Nanobody substitutions at the surface of an EthD domain

The nanobody studied here covers a largely helical patch on an EthD domain-containing protein from Pseudomonadota, where nonpolar side chains mingle with serine and glutamine beside a stretch of β-strand. All structures and outcomes are computed, and no affinity has been measured.

Target sequence: MHKLVALYHEPADRDHFRTHLLEVHLPIVRRFPRLRAMRVAFDLVDASGASSYFAMVECGFDDQADLQEALASPAGIEASQDVPNYAGAGVTILTFDSYDALQGDMA

Starting nanobody: EVQLVESGGGLVQPGGSLRLSCAASGGNIYFFFLGWFRQAPGKEREFVAAINWFLGVTAYADSVKGRFTISADNSKNTAYLQMNSLKPEDTAVYYCAKLSADDDHDWGQGTLVTVSS

The two are predicted to dock like this:
């Protein structure tokens, strides 16, 4: 499975961030072609109890080509343009192949 | 509404290089797909290259791969098209555009590139 993870920095207004992400942004992302999974987390902490990141969204696709097609689709164009409406403090995008290491099928 | 202003066009010899600029106002280029298109006399406007800096996505038409490089300087809200190994076939008016989901893109006014001996 190929994944995209968005790590959102601490926003100036947590309630606005949470409301806009759930009610406006994620509905756009749900329209990505061939999206297989989408997960969201808030209130991220590290081992010290503090974190530079407030929230995370994870999207899963069958492969990198499917992710790239989704990002370039009409929904992908809408999603990227919507980000400044709620994520003014910044966001880091990571993409990667993911493997189920618990089943031991690594290669 | 975003406004886009192209610059850097001119006359250049075959094999030469030129760098086009697209300055944006009214929107942050970091977050949108910015494209370069070109239109030769008597032809339809054709895709050249696109970038979305936030998503880390670039795309090129086959006819320019390896010769043209799209980039952006987010601090100047400006995108660039570096054109190397220019050919007479690259002669066109080059347009910058903010890509829209409904294909009703926001266009600049264009800058002329002439590749001739």
């Amino acid at each position: 499975m190929h994944k995209l993870v968005a790590l959102y920095h601490e926003p100036a207004d947590r309630d606005h961030f949470r409301t806009h992400l759930l009610e406006v942004h994620l509905p756009i992302v749900r329209r990505f072609p061939r999206l297989r999974a989408m997960r969201v987390a808030f209130d991220l902490v590290d081992a010290s109890g503090a974190s530079s990141y407030f929230a995370m969204v994870e999207c899963g696709f069958d492969d990198q080509a499917d992710l790239q097609e989704a990002l370039a689709s009409p929904a992908g164009i809408e999603a990227s343009q919507d980000v400044p409406n709620y994520a003014g403090a910044g966001v880091t995008i990571l993409t990667f192949d993911s493997y189920d290491a618990l089943q031991g099928d690594m290669a | 509404e975003v406004q886009l202003v192209e610059s850097g066009g001119g006359l250049v010899q075959p094999g030469g290089s030129l760098r086009l600029s697209c300055a944006a106002s009214g929107g942050n280029i970091y977050f949108f797909f910015l494209g370069w298109f070109r239109q030769a006399p008597g032809k339809e406007r054709e895709f050249v290259a696109a970038i979305n800096w936030f998503l880390g996505v670039t795309a090129y038409a086959d006819s320019v791969k390896g010769r043209f490089t799209i980039s952006a300087d987010n601090s100047k809200n400006t995108a660039y098209l570096q054109m190397n190994s220019l050919k007479p076939e690259d002669t066109a008016v080059y347009y910058c555009a903010k890509l829209s989901a409904d294909d009703d893109h926001d266009w600049g006014q264009g800058t002329l590139v002439t590749v001739s001996s």

Numbering is sequential along each chain, not an antibody scheme. Each mutant is made from the best design so far and compared with it, and its substitutions are kept only if it fares better. Residues belong to the nanobody unless assigned to the target.

1. F31→S/A101→V. In CDR1, F31 lies against target V83 and P84 and hydrogen-bonds through its backbone to target S80, while A101 in CDR3 meets target P74. The mutant is predicted to diminish binding sharply. No reliable pose emerges. Serine may leave the nonpolar patch uncovered, or valine may crowd the proline.

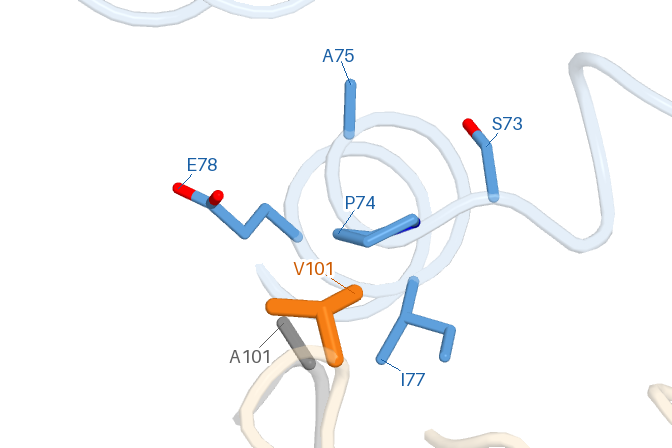
A101→V laid onto the earlier pose near target P74, I77 and E78, with the old side chain gray, the new one orange and target residues blue. The close-ups each come from a single predicted structure, whose polar contacts are dashed; the text counts only contacts that most of the models share.

2. F54→I/L99→P. F54 in CDR2 reaches target V83, V91 and I93, and the backbone of L99 in CDR3 bonds to target Q81. Together the substitutions are predicted to impair binding severely. The nanobody cannot be placed with confidence. Proline restricts the backbone and lacks an amide hydrogen, which could disrupt that bond, and isoleucine's early branch may fit poorly.

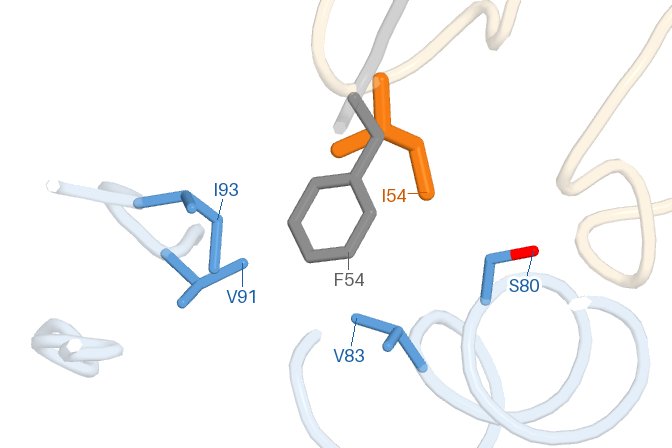
F54→I laid onto the earlier pose beside target V83, V91 and I93.

3. F33→T/L55→S. F33 in CDR1 covers target L71, A72 and I77, and L55 in CDR2 touches target L71 and S80. This pair is predicted to diminish binding greatly. The pose becomes uncertain, plausibly because small polar residues replace much of the hydrophobic cover over target L71.

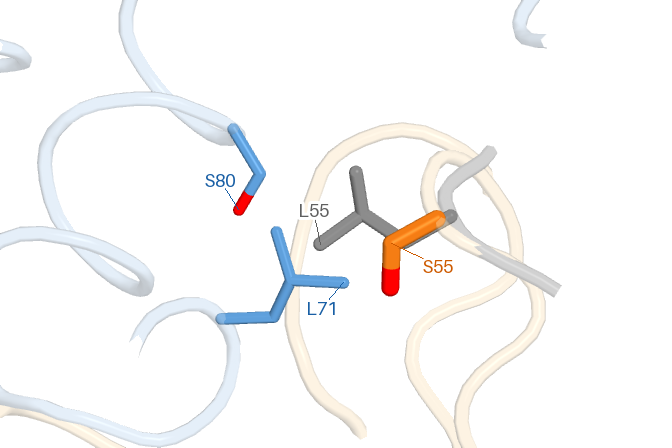
L55→S laid onto the earlier pose beside target L71 and S80.

4. F31→L/S100→E. F31 rests on target V83 and P84, whereas S100 in CDR3 only grazes target I77. Binding is predicted to be heavily impaired. No dependable complex forms. Leucine lacks the ring's broad face, and glutamate brings a charge near a nonpolar residue, so either could be responsible.

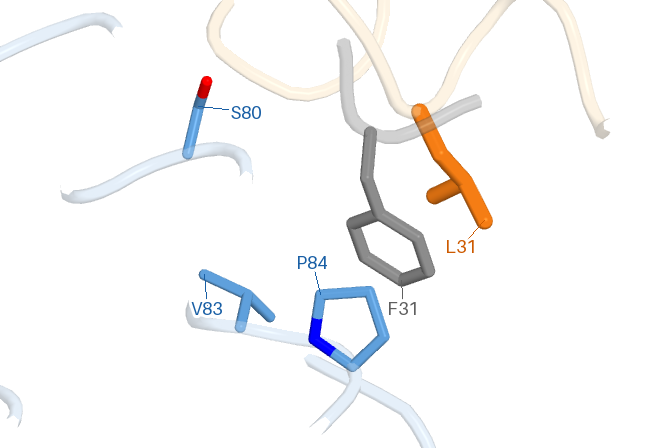
F31→L with target S80, V83 and P84.

5. F54→Y/L55→V. These neighbors span the target from V83, V91 and I93 to L71 and S80. Changing both is predicted to diminish binding substantially. The placement is unreliable. Tyrosine may push a hydroxyl into nonpolar surroundings, and valine may be too short to replace leucine.

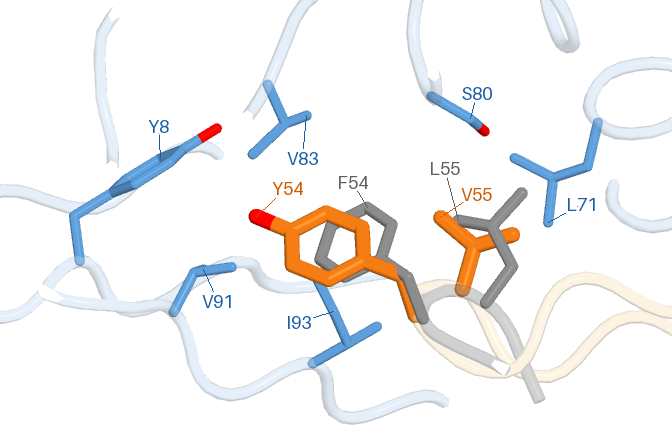
F54→Y/L55→V with target Y8, L71, S80, V83, V91 and I93.

6. L99→I/S100→N. L99 bonds through its backbone to target Q81, and S100 brushes target I77. The mutant is predicted to boost binding and becomes the best design so far. I99 keeps the bond, N100 lightly touches target I77 and Q81, and A101 now rests against target I77. CDR3 seems to settle closer to the helix, though neither substitution can be credited alone.

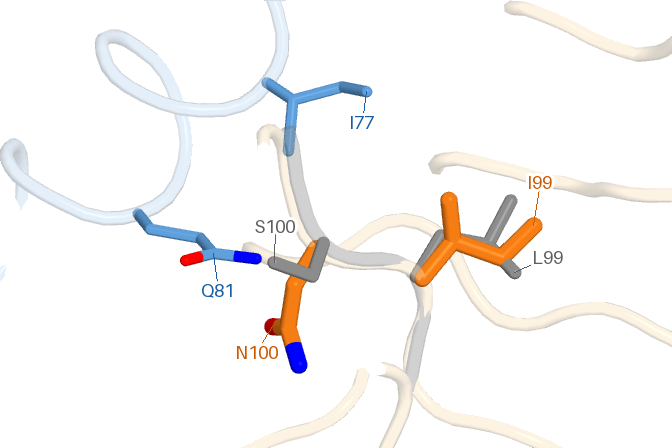
L99→I/S100→N with target I77 and Q81.

7. F31→Y/L55→I. F31 contacts target S80, V83 and P84, and L55 bridges target L71 and S80. The combination is predicted to impair binding. Y31 preserves the old contacts, but I55 loses target S80, F33 loses target A72, and V57 loses target L71. The losses cluster around position 55, suggesting that isoleucine's shape fits less well there.

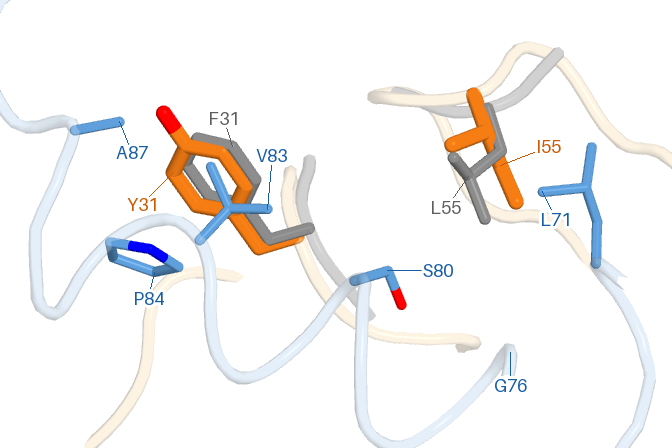
F31→Y/L55→I with target L71, S80, V83 and P84.

8. F31→S/F32→L. The adjacent CDR1 rings lie on the target helix, F31 against V83 and P84 and F32 against Q81. Replacing them is predicted to diminish binding drastically. No trustworthy pose is found. As in mutant 1, removing the ring at 31 is a likely cause, although a second substitution again clouds the inference.

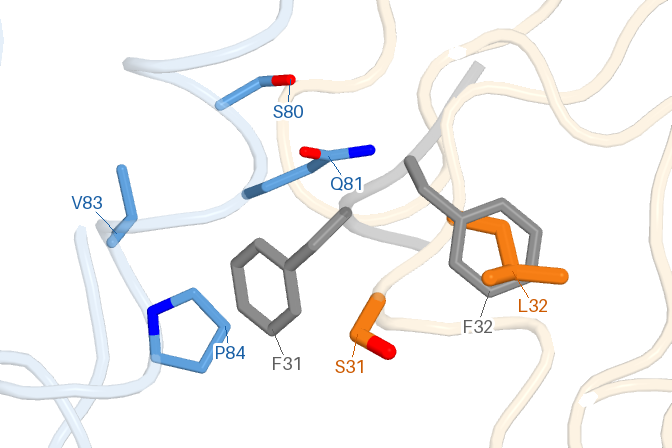
F31→S/F32→L with target S80, Q81, V83 and P84.

9. F54→W/N100→Q. F54 occupies the patch formed by target V83, V91 and I93, while N100 skims target I77 and Q81. These larger side chains are predicted to impair binding greatly. The complex is poorly defined. Tryptophan may be too bulky for the patch, and the longer amide could also unsettle CDR3.

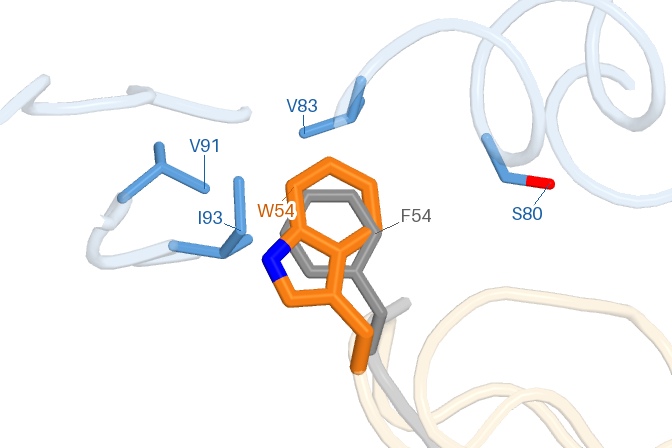
F54→W with target S80, V83, V91 and I93.

10. F31→Y/F54→L. Both phenylalanines touch target V83, with F31 also contacting target S80 and P84, and F54 target V91 and I93. The mutant is predicted to improve binding and is carried forward as the best design so far. Y31 keeps those contacts and adds a backbone-to-backbone hydrogen bond with target Q81. L54 trades target V91 for S80. Since Y31 lacks the extra bond in mutant 7, the smaller leucine may be letting CDR1 sit closer.

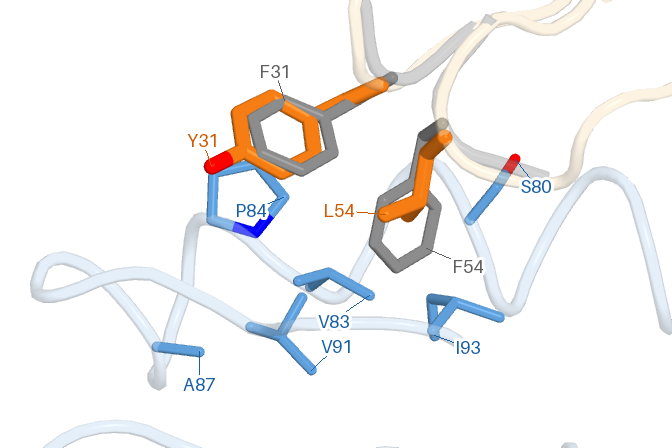
F31→Y/F54→L with target S80, V83, P84, V91 and I93.

11. Y30→Q/I99→E. Y30 in CDR1 grazes target V91, and the I99 backbone bonds to target Q81. The exchange is predicted to diminish binding markedly. Q30 makes no lasting contact, and E99 lies against target I77 without the bond. F33 regains target L71, but L54 loses target S80 and A101 loses target I77. A charge beside the nonpolar helix face may displace CDR3.

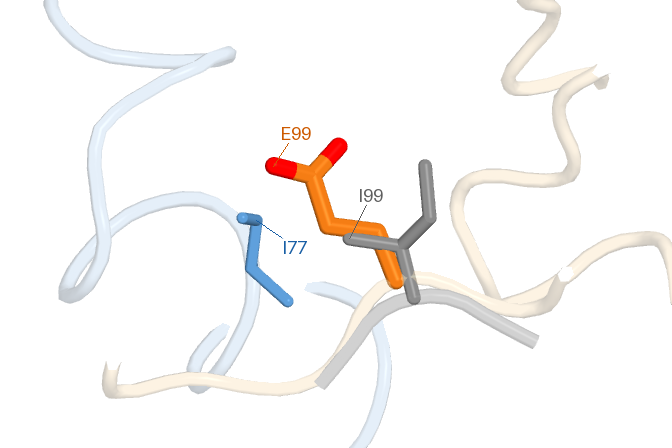
I99→E with target I77.

12. F33→T/G56→N. F33 now rests only on target I77, and G56 in CDR2 has no persistent contact. This mutant is predicted to impair binding. T33 still meets target I77 and N56 brushes target Q68, but A101 leaves target I77. The ring may help support CDR3, or glycine may suit the CDR2 turn.

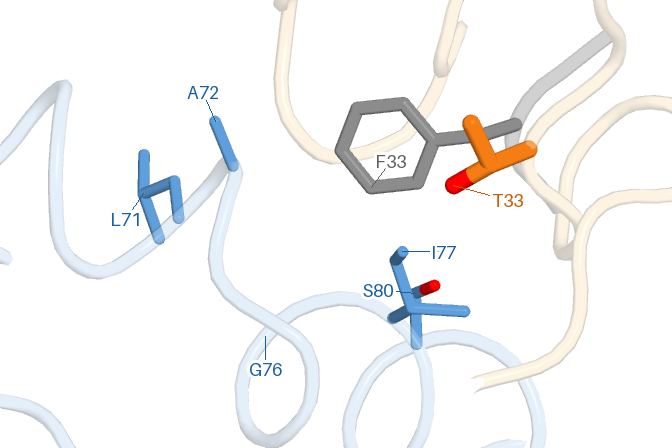
F33→T with target L71, A72, I77 and S80.

13. F33→T/L55→A. F33 touches target I77, and L55 touches target L71 and S80. Shrinking both is predicted to diminish binding steeply. T33 only skims target I77 and Q81, and A55 keeps target L71 alone. Y31 loses its bond to target S80, and A101 loses target I77. The larger drop than in mutant 12 suggests that leucine at 55 helps seat the whole interface.

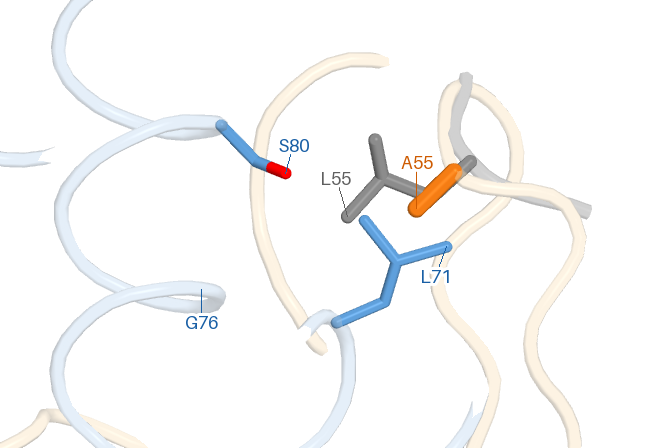
L55→A with target L71, G76 and S80.

14. F32→A/D103→G. F32 leans on target Q81, while D103 in CDR3 has no regular partner on the target. The pair is predicted to impair binding. A32 scarcely reaches target Q81, G103 makes no contact, and Y31 loses its backbone bond with target Q81. The ring probably steadies CDR1 there, though glycine might also loosen CDR3.

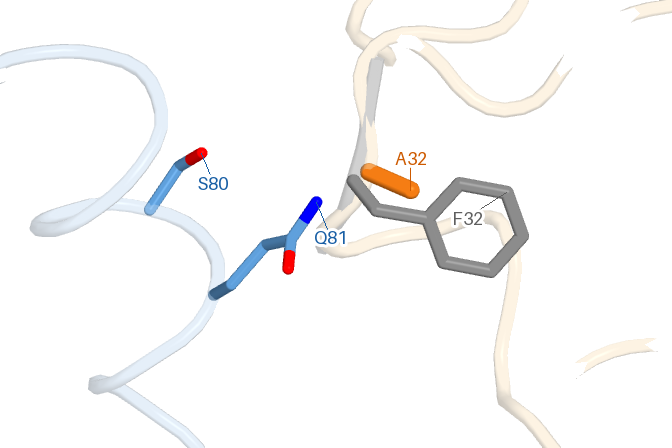
F32→A with target S80 and Q81.

15. Y31→H/V57→I. Y31 covers target V83 and P84 and bonds to target S80 and Q81, while V57 in CDR2 meets target L71. Binding is predicted to be greatly diminished. I57 retains its contact, but H31 loses target V83 and Q81, and L54 loses target S80. The smaller, more polar ring probably covers this patch poorly.

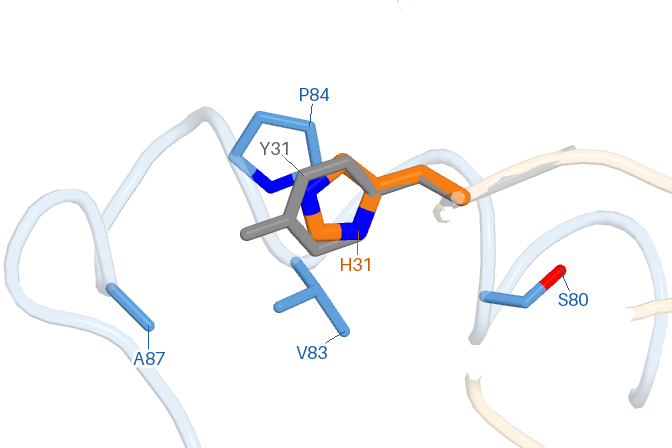
Y31→H with target S80, V83, P84 and A87.

16. Y31→L/L54→W. Y31 contacts target S80, Q81, V83 and P84, and L54 contacts target S80, V83 and I93. The substitutions are predicted to impair binding severely. No convincing pose remains. Each also appears in a poorly placed mutant (4 and 9), suggesting that aromatic bulk cannot simply move from 31 to 54.

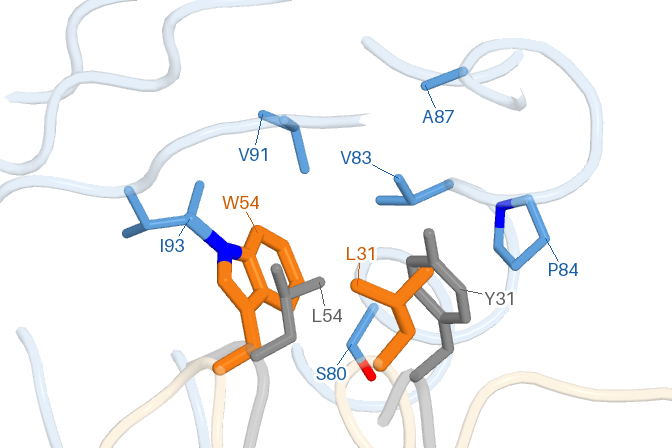
Y31→L/L54→W with target S80, V83, P84, V91 and I93.

17. Y30→I/L54→S. Y30 lightly touches target V91, and L54 nestles among target S80, V83 and I93. The mutant is predicted to diminish binding sharply. Its placement is uncertain. Serine probably leaves the hydrophobic patch unfilled, though losing the ring at 30 may contribute.

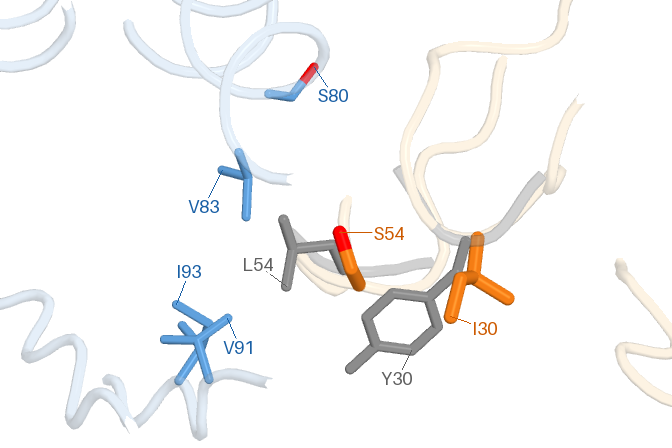
Y30→I/L54→S with target S80, V83, V91 and I93.

18. Y30→I/N52→T. Y30 skims target V91, and N52 in CDR2 hydrogen-bonds to target S80. This combination is predicted to impair binding heavily. I30 has no stable contact, and T52 only grazes target S80. Y31 loses its bond with target Q81, F32 also leaves that residue, and L54 leaves target S80. Threonine may be too short to make a bond that positions both loops.

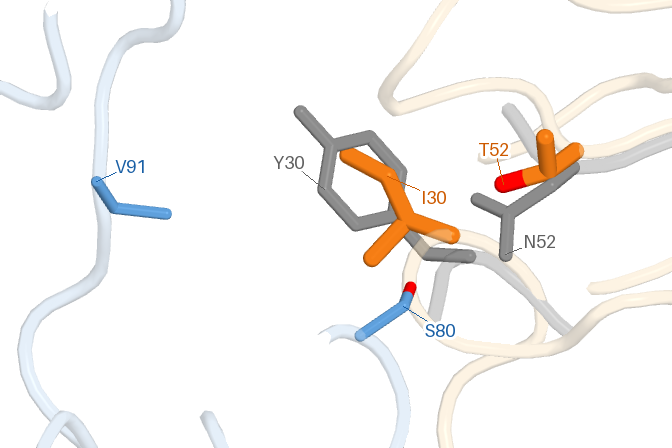
Y30→I/N52→T with target S80 and V91.

The best design overall is mutant 10, which carries F31→Y/F54→L/L99→I/S100→N. It is predicted to improve binding greatly over the start, with moderate confidence in the interface. In its final model, N100 hydrogen-bonds to target Q81, and A101 contacts target P74, I77 and E78.

Final nanobody: EVQLVESGGGLVQPGGSLRLSCAASGGNIYYFFLGWFRQAPGKEREFVAAINWLLGVTAYADSVKGRFTISADNSKNTAYLQMNSLKPEDTAVYYCAKINADDDHDWGQGTLVTVSS

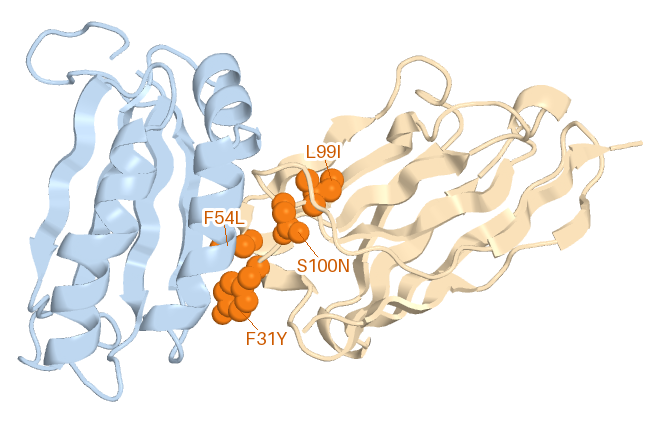
The final complex, with the target pale blue, the nanobody pale orange and the substituted side chains as orange spheres.

For this target, the predictions favor hydrophobic cover around hydrogen bonds to its S80 and Q81. Position 31 does best with tyrosine or phenylalanine over target V83 and P84, supported by phenylalanines at 32 and 33 against target Q81 and I77. In CDR2, the favored residues are asparagine at 52 for target S80, leucine at 54 for target V83 and I93, and leucine at 55 with valine at 57 for target L71. In CDR3, isoleucine at 99 and asparagine at 100 hold target Q81, beside a small alanine at 101.

The predictions disfavor removing the CDR1 rings, including Y30, putting tryptophan or a hydroxyl-bearing residue at 54, shortening or β-branching 55, and placing proline at 99 or glutamate at 99 or 100. Because every mutant pairs two substitutions, each single-position preference remains an inference.